# Substitutions in an antibody Fv designed against a universal stress protein

The target, a universal stress protein from Betaproteobacteria bacterium: MFKILLATDGSEHGKRTLEKVLELSATMSTPAQVHVLNVQEAPVVYGAAEVYLPYEKAEQLVREAGQKIADDAAAALRNAGLAPVAEVSVGDVAPAIARRARELGCDLIAMGTRGMGAVGNLVLGSAATKVIHLSDIPVMLVH

The starting Fv, numbered sequentially along each chain: VH: QVQLVESGAEVKKPGSSVKVSCKASGGIFSEMMFSWVRQAPGRGLEWMGRFIVLISRANYAQNFPGRVTITADKSTSTVYMELRSLTSDDTAVYYCARALGAGYFPVWGQGTMVTVSS VL: AIRMTQSPSTLSASVGDRVTITCRASQTIYDLLAWYQQKPGKAPKLLIYDATSLESGVPSRFSGSGSGTEFTLTISSLQPDDFATYYCQQYYNQLGITFGQGTRLEIK

Co-folded model of the target and the binder:
């Protein structure tokens, strides 16, 4: 069974990555096994704001947002005939992707070259570049 | 709650083509996968091909080499199957089906009878 | 192509009987097998998917078992509505989906 880690951020570029994974799987006699992963950066809580929003609560909120992104991607893949598993992780984006792909025994990491908007998501090239350096697993970059 | 309604019965001459439509309602059409399955009178079921709407990709059974084209129109939520170079062996009921998983079929159209006679 | 062979081809039974229909695959298909019921002039109706999972709205007297190459559909107590033709279908090869030849269940 060919295993793919799909790293997605829920952006339009992330949707193109999802579509490319589905295209690849559609060429196989047995569909690929897809693990959908969203990685959320650890939140930063400064000064007086910690009184009202403890770090653990902030982490829970980003984890919930990331889980929704992963679940939505998994639902689209499921409707198109796959049986994906959806996951979220909070931490350093590229190491988390590379580590999880290794732990799952994935044959391929699929990710976009771009992420979501200015305020906190994947910047062009940086996470993808780091994943390539950190991973022994082939990386498919989708533009 | 997905429902599939196919176009009406057709009578065709050998050598011609037929195009059967399948209108889907309920659910998110752009994320659906469909198959076409036919059944000659008194015979079993024969898979013809599929269409994955999200990526606009068709795959065809090898026993219809070059004869089948499956397409979709998202604006009308309709899937089409065209079978070319008809012979009397193509006389059958043609079903569209909504596919889940790797390709099992929880929802079927009512079937379109296509009769090929000289 | 993965060949699906059903047995028996025709089965005669009475209301209340326990009935078993067998489907054999020419290679392992794991649990990627579905069962359908079809009545004359009607589209097939899904009964079982993934070898053992009962489709919503299907009576619990229907059950599926097996994995690998051998599968069975069981009807624990036949009802008048169950006289029909039954088909198995593999979807392990998504590019070459195949059906069994069918088993016609007749009233005796």
């Amino acid at each position: 069974m060919f295993k793919i880690l799909l790293a997605t951020d829920g952006s339009e570029h992330g949707k193109r990555t999802l579509e490319k994974v589905l295209e690849l799987s559609a060429t196989m006699s047995t569909p690929a096994q897809v693990h959908v992963l969203n990685v959320q950066e650890a939140p930063v809580v400064y000064g007086a704001a910690e009184v009202y929003l403890p770090y653990e609560k902030a982490e829970q909120l980003v984890r919930e947002a990331g889980q929704k992104i992963a679940d939505d991607a998994a639902a689209a893949l499921r409707n198109a005939g796959l049986a994906p598993v959806a996951e979220v992780s909070v931490g350093d984006v590229a190491p988390a992707i590379a580590r999880r792909a290794r732990e799952l025994g994935c044959d391929l990491i699929a990710m976009g070259t771009r992420g979501m908007g200015a305020v906190g998501n994947l910047v062009l090239g940086s996470a993808a570049t780091k994943v390539i350096h950190l991973s022994d697993i082939p990386v498919m970059l989708v533009h | 709650q997905v429902q599939l309604v196919e176009s009406g019965a057709e009578v065709k001459k050998p050598g011609s083509s037929v195009k059967v439509s399948c209108k889907a309602s309920g659910g998110i059409f752009s994320e659906m996968m469909f198959s076409w399955v036919r059944q000659a009178p008194g015979r079993g079921l024969e898979w013809m091909g599929r269409f994955i709407v999200l990526i606009s990709r068709a795959n065809y059974a090898q026993n219809f080499p070059g004869r089948v084209t499956i397409t979709a129109d998202k604006s009308t939520s309709t899937v089409y199957m065209e079978l070319r170079s008809l012979t009397s062996d193509d006389t059958a009921v043609y079903y569209c089906a909504r596919a889940l998983g790797a390709g099992y079929f929880p929802v079927w159209g009512q079937g379109t009878m296509v009769t090929v006679s000289s | 192509a993965i060949r699906m062979t059903q047995s028996p081809s025709t089965l005669s039974a009475s209301v209340g009987d326990r009935v078993t229909i067998t489907c054999r695959a020419s290679q392992t298909i794991y649990d990627l097998l579905a069962w359908y019921q079809q009545k004359p002039g009607k589209a097939p109706k899904l009964l079982i998917y993934d070898a053992t999972s009962l489709e919503s709205g299907v009576p619990s007297r229907f059950s599926g078992s097996g994995s690998g190459t051998e599968f069975t559909l069981t009807i624990s107590s036949l009802q008048p509505d169950d006289f029909a033709t039954y088909y198995c279908q593999q979807y392990y090869n998504q590019l070459g989906i195949t059906f069994g030849q069918g088993t016609r269940l007749e009233i005796k």

All structures here were computed rather than measured, so every effect on binding is a prediction.

## VL Leu32→Tyr and VL Gln94→Arg

The candidate carrying VL Leu32→Tyr and VL Gln94→Arg was predicted to bind far less tightly than the starting design, which remained the template. In CDR-L1, Leu32 had made no steady contact. In CDR-L3, however, Gln94 had hydrogen-bonded to the backbone of target Ser25, Met28 and Ser29 and packed against Ser29 and Pro31. The candidate could not be placed reliably on the target. A longer, charged arginine might have disrupted that network, but the two substitutions were not separated.

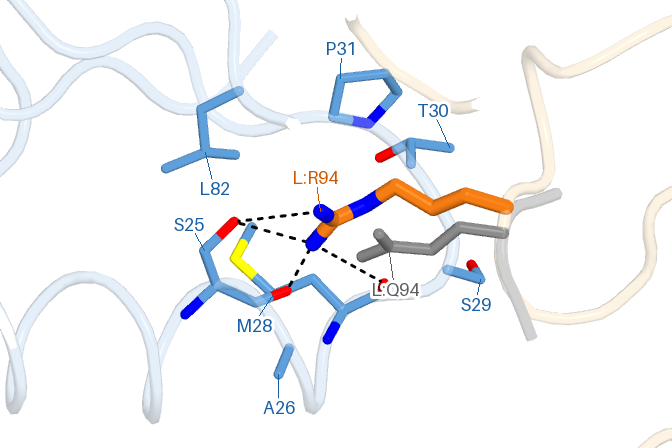
VL Gln94→Arg near target Ser25, Met28, Ser29 and Pro31, with the old side chain in gray, the new one in orange and target residues in blue. These views use one predicted model apiece and draw its polar contacts as dashes; a bond that most other predictions lack is treated as absent in the text.

## VH Glu31→Gln and VL Leu32→Tyr

As a result of VH Glu31→Gln and VL Leu32→Tyr, predicted affinity rose, and this candidate became the template. In CDR-H1, Gln31 shed glutamate's charge while retaining its packing on target Ala76 and Asn79 and its hydrogen bond to Asn79. It also added a backbone-to-backbone bond with Ala80. The larger VL Tyr32 reached target Thr30, and VH Leu54 gained contact with target Glu19. Either substitution could have supplied the benefit. Since tyrosine was tolerated here, arginine became the likelier cause of the preceding result.

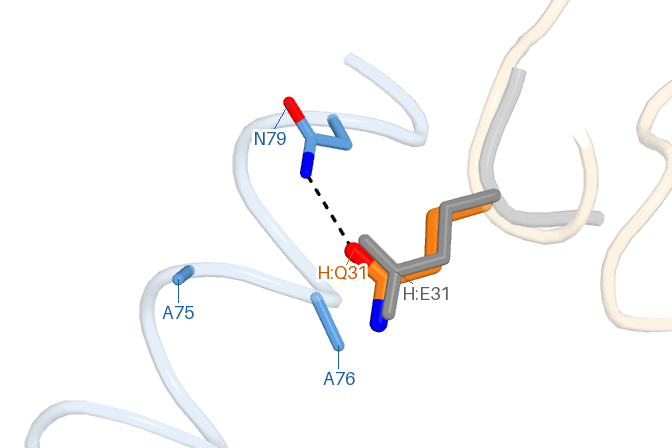
VH Glu31→Gln beside target Ala75, Ala76 and Asn79.

## VH Ile55→His

The modeled affinity of the VH Ile55→His candidate came out far behind the template's, and the substitution was dropped. Ile55, in CDR-H2, had rested against Glu19, Leu22 and Glu23 on one face of a target helix. With histidine, no dependable binding arrangement emerged. A flat, polar ring was probably a poor replacement for a branched hydrocarbon lying against leucine and the nonpolar stems of two glutamates.

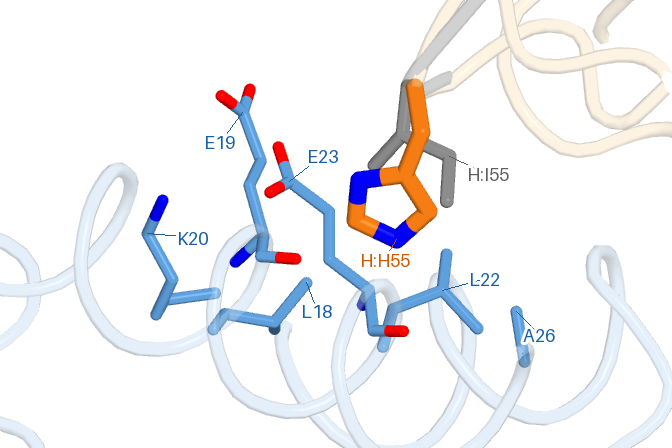
VH Ile55→His, laid onto the earlier design's pose, near target Glu19, Leu22 and Glu23.

## VH Gln31→Thr and VL Tyr92→Asn

VH Gln31→Thr and VL Tyr92→Asn were evaluated together, and the predicted effect on binding was unfavorable, so the template stood. The shorter Thr31 kept the backbone bond with target Ala80 but lost the packing on Ala76 and Asn79 and the hydrogen bond to Asn79. In CDR-L3, Asn92 formed a backbone hydrogen bond to target Thr30, where tyrosine had packed. VL Leu95 gained contacts with target Met28 and Ser29, apparently too little to compensate. Both smaller side chains gave up packing, so neither could be blamed alone.

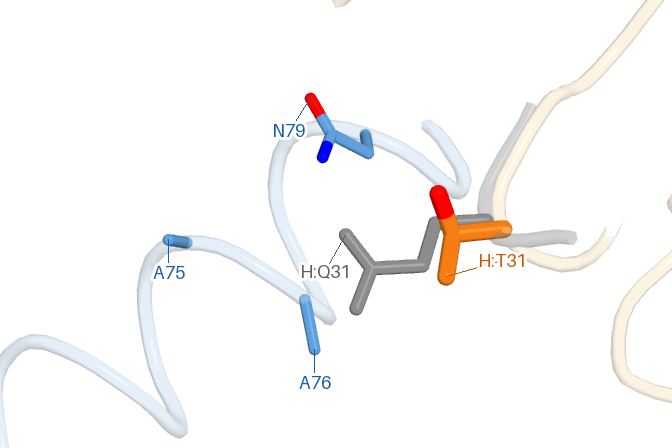
VH Gln31→Thr beside target Ala75, Ala76 and Asn79.

## VH Ala102→Ser

With VH Ala102→Ser, binding was expected to improve, and the substitution entered the template. This CDR-H3 residue still packed on target Pro31 and now also formed a backbone-to-backbone hydrogen bond with Gly81. Because that bond did not use serine's hydroxyl, the benefit was probably indirect: a small polar side chain may have favored a loop shape that aligned the two backbones.

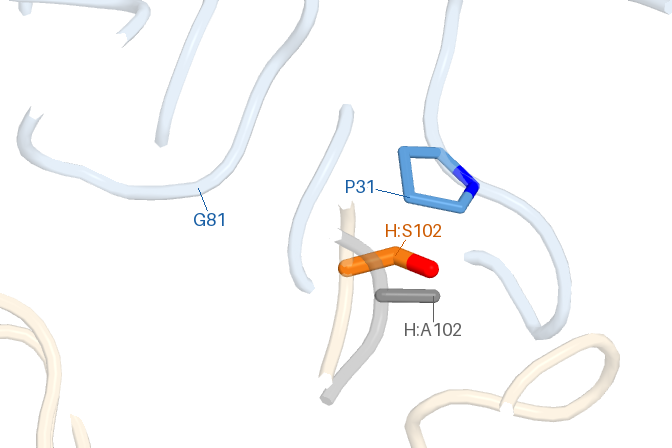
VH Ala102→Ser near target Pro31 and Gly81.

## VH Arg50→Lys

The VH Arg50→Lys candidate was predicted to bind less tightly than the template and was set aside. Arg50, in CDR-H2, had donated a hydrogen bond to the backbone of target Ala26, whereas lysine made no lasting contact. Both residues are positively charged, so arginine's longer reach and broad guanidinium group seemed to matter more than charge alone.

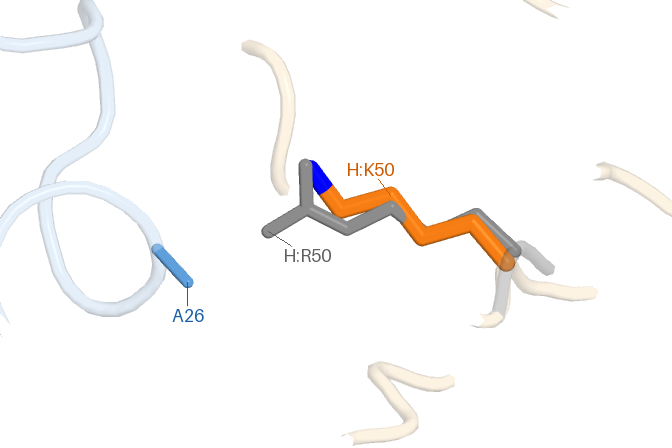
VH Arg50→Lys near target Ala26.

## VH Ser102→Asn

VH Ser102→Asn brought a large loss of computed affinity, and serine was retained. Asparagine still packed on target Pro31, but the backbone bond with Gly81 disappeared, as did the packing of VL Gln94 on target Ser29. The bulkier amide may have displaced CDR-H3 enough to disturb VL contacts as well.

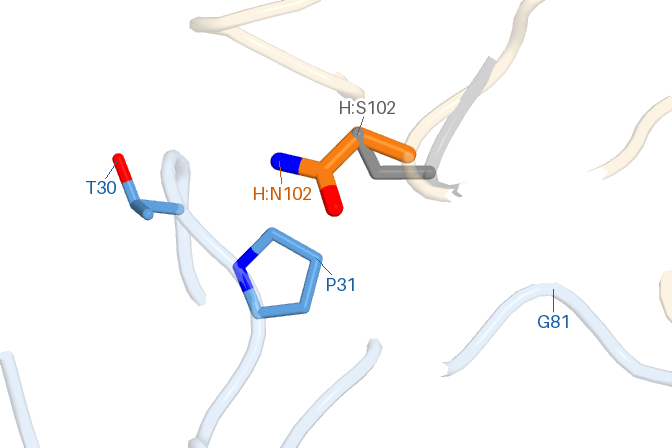
VH Ser102→Asn near target Thr30, Pro31 and Gly81.

## VH Ile55→Met

Set against the template, the VH Ile55→Met candidate fell far behind in predicted affinity and was not kept. Isoleucine's packing on target Glu19, Leu22 and Glu23 gave way to an uncertain placement of the whole Fv. Methionine is hydrophobic but unbranched and flexible. Together with the histidine result, this suggested that the site depended on isoleucine's compact, branched shape.

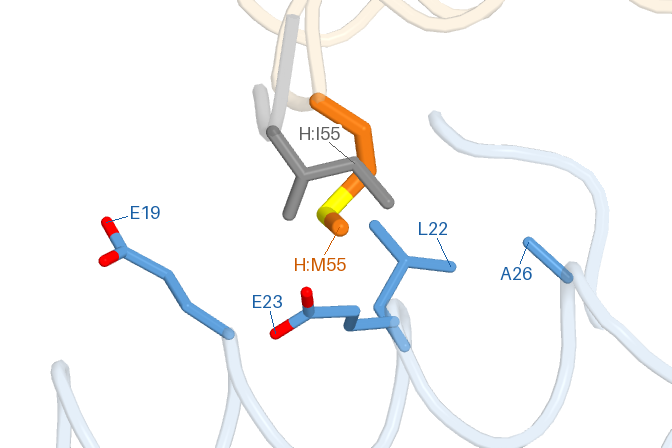
VH Ile55→Met near target Glu19, Leu22, Glu23 and Ala26.

## VH Leu54→Val and VH Ser102→Lys

The computed verdict on VH Leu54→Val with VH Ser102→Lys was strongly unfavorable, and neither was carried forward. In CDR-H2, the shorter Val54 only grazed target Glu19 and Leu22, where leucine had packed, and VH Ile52 also lost contact with Leu22. Lys102 packed on target Ala83, giving up Pro31 and the bond with Gly81.

The backbone bond of VH Gly101 moved from target Gly81 to Leu82, and VH Arg98 lost its bond to the backbone of target Asn79. New contacts from VL Tyr32 to target Met1 and from VL Leu95 to target Ser29 did not rescue the candidate. Looser helix packing and a shifted CDR-H3 were both plausible causes.

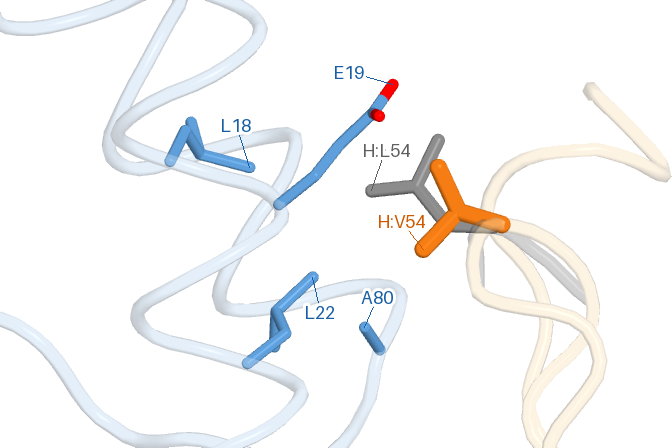
VH Leu54→Val near target Leu18, Glu19, Leu22 and Ala80.

## VH Arg57→Glu and VL Gln94→Arg

With VH Arg57→Glu and VL Gln94→Arg, binding was expected to be severely compromised, and the template was unchanged. Arg57, in CDR-H2, had only brushed target Glu23, Ala26 and Thr27, while Gln94 had held its hydrogen bonds along the target backbone. The candidate found no convincing position on the target. Glu57 may have been repelled by Glu23. Arg94 had now appeared in two candidates with this result, which cast suspicion on it, although it was never tested alone.

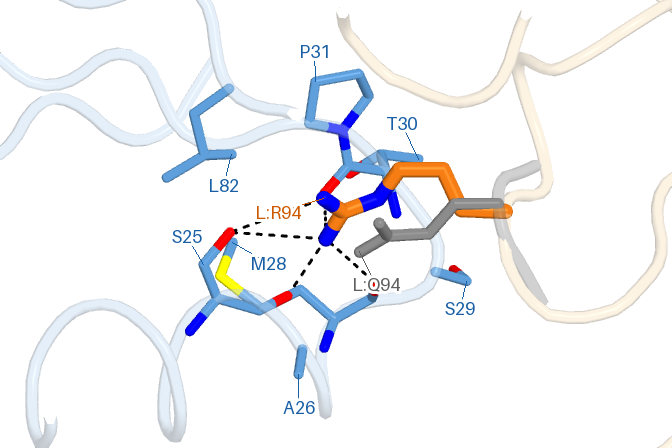
VL Gln94→Arg near target Ser25, Met28, Ser29 and Pro31.

## VH Leu100→Tyr

The VH Leu100→Tyr candidate was predicted to bind more tightly and became the template. In CDR-H3, leucine had made only glancing contact with target Arg78, Asn79 and Gly81, whereas tyrosine packed on Arg78 and Asn79. A broad ring with a polar tip plausibly suited this polar helix end.

Nearby contacts rearranged. VH Met33 gained a backbone bond with target Asn79, and VH Gly101 exchanged its bond with target Gly81 for bonds with Arg78 and Leu82. VH Arg98 lost its bond to the Asn79 backbone, and VH Ser102 its packing on target Pro31.

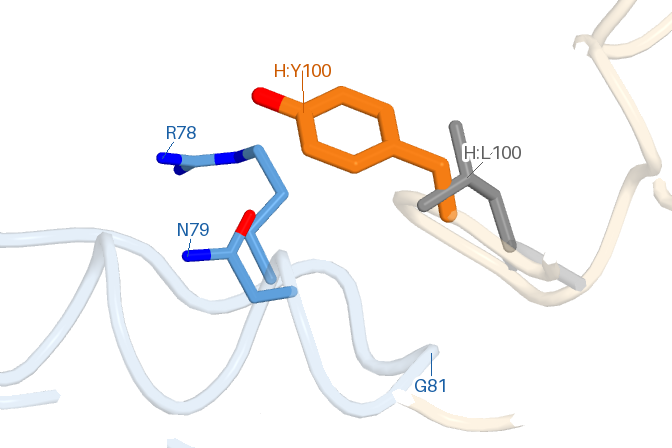
VH Leu100→Tyr beside target Arg78, Asn79 and Gly81.

## VL Tyr92→Phe

As a result of VL Tyr92→Phe, predicted affinity was neither appreciably gained nor lost, and tyrosine stayed. Phenylalanine preserved the backbone hydrogen bond and the packing at target Thr30, losing only the contact with Met1. The hydroxyl and that contact therefore appeared to contribute little.

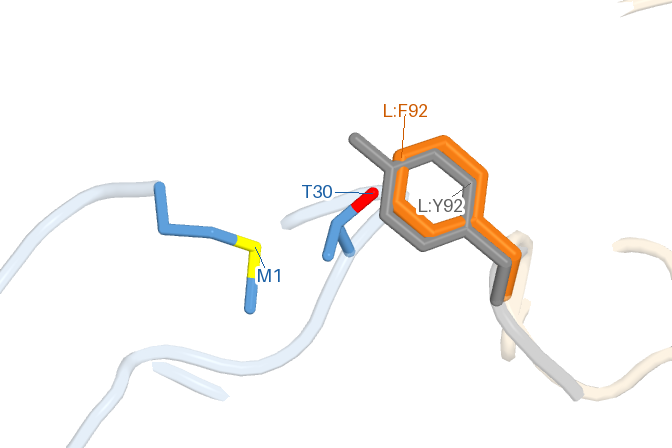
VL Tyr92→Phe near target Met1 and Thr30.

## VH Met33→Gln and VH Gly103→Leu

The modeled affinity of the candidate with VH Met33→Gln and VH Gly103→Leu came out ahead, and both substitutions joined the template. In CDR-H1, Gln33 kept methionine's backbone bond with target Asn79 and its packing on Ala80, while its amide allowed a new hydrogen bond to the Ala80 backbone. In CDR-H3, Gly103 had scarcely reached target Gly81, but leucine supplied a hydrophobic side chain that packed on Pro31. VH Ser102 regained its backbone bond with target Gly81, and VH Gly101 lost its bond with Leu82. Each substitution added a contact, and their shares of the gain remained unknown.

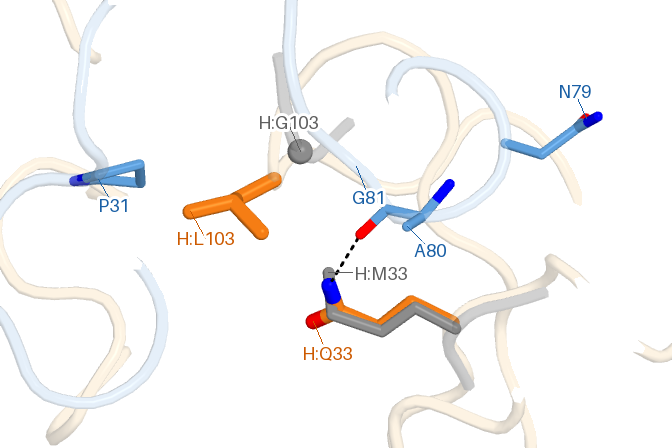
VH Met33→Gln and VH Gly103→Leu near target Pro31, Asn79, Ala80 and Gly81.

## VL Tyr92→Phe in the updated template

VL Tyr92→Phe was evaluated on the updated template, and the predicted effect was neutral, so tyrosine again stayed. Both residues packed on target Thr30 and made the same backbone hydrogen bond to it, consistent with a dispensable hydroxyl.

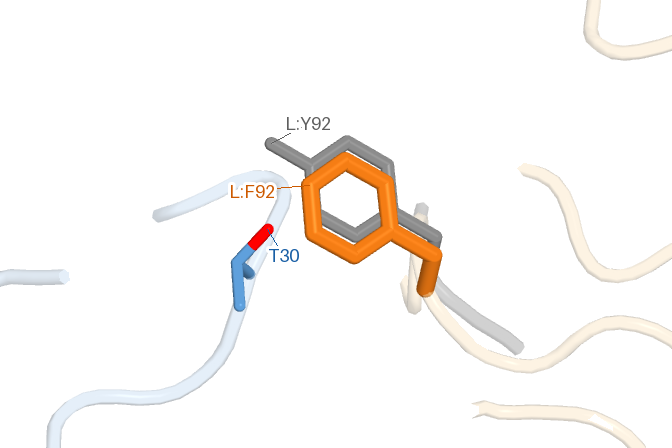
VL Tyr92→Phe beside target Thr30.

## The final design and the target's preferences

The best design combined VH Glu31→Gln, Met33→Gln, Leu100→Tyr, Ala102→Ser and Gly103→Leu with VL Leu32→Tyr. Its interface was modeled with confidence, and it was predicted to bind far better than the starting Fv.

Final sequence: VH: QVQLVESGAEVKKPGSSVKVSCKASGGIFSQMQFSWVRQAPGRGLEWMGRFIVLISRANYAQNFPGRVTITADKSTSTVYMELRSLTSDDTAVYYCARAYGSLYFPVWGQGTMVTVSS VL: AIRMTQSPSTLSASVGDRVTITCRASQTIYDYLAWYQQKPGKAPKLLIYDATSLESGVPSRFSGSGSGTEFTLTISSLQPDDFATYYCQQYYNQLGITFGQGTRLEIK

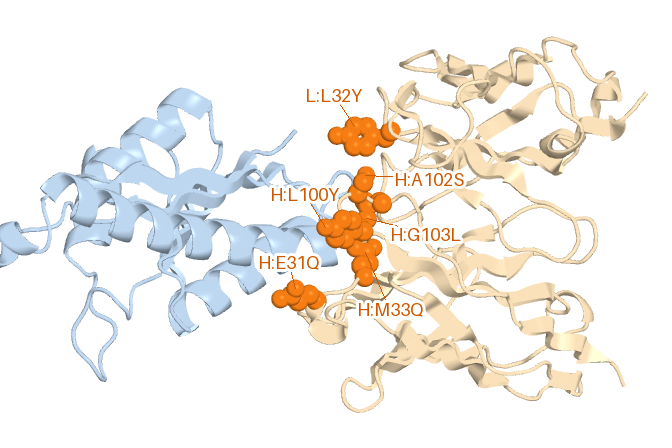
The final complex, with the target in pale blue, the binder in pale orange and side chains that differ from the start as orange spheres.

The predictions favored a binder that held three parts of the target. On the helix bearing Glu19, Leu22 and Glu23, they favored branched hydrophobic residues at VH Ile52, Leu54 and Ile55, with VH Arg50 reaching the backbone of target Ala26.

Around target Arg78 to Gly81, they favored the long neutral amides of VH Gln31 and Gln33, an aromatic ring at VH Tyr100, and small residues at VH Gly101 and Ser102 that paired backbone with backbone. VH Arg98 added a hydrogen bond to target Asn79.

Along target Ser25 to Pro31, they favored keeping VL Gln94 for its hydrogen bonds, with tyrosine or phenylalanine at VL 92 against Thr30 and leucine at VH 103 against Pro31. VL Leu95 packed on target Met28 and Ser29, and VL Tyr32 ended up against target Met1.

The predictions argued most directly against histidine or methionine at VH 55, lysine at VH 50 and asparagine at VH 102. On the weaker evidence of paired substitutions, they also discouraged arginine at VL 94, glutamate at VH 57, lysine at VH 102 and shorter side chains at VH 31, VH 54 and VL 92.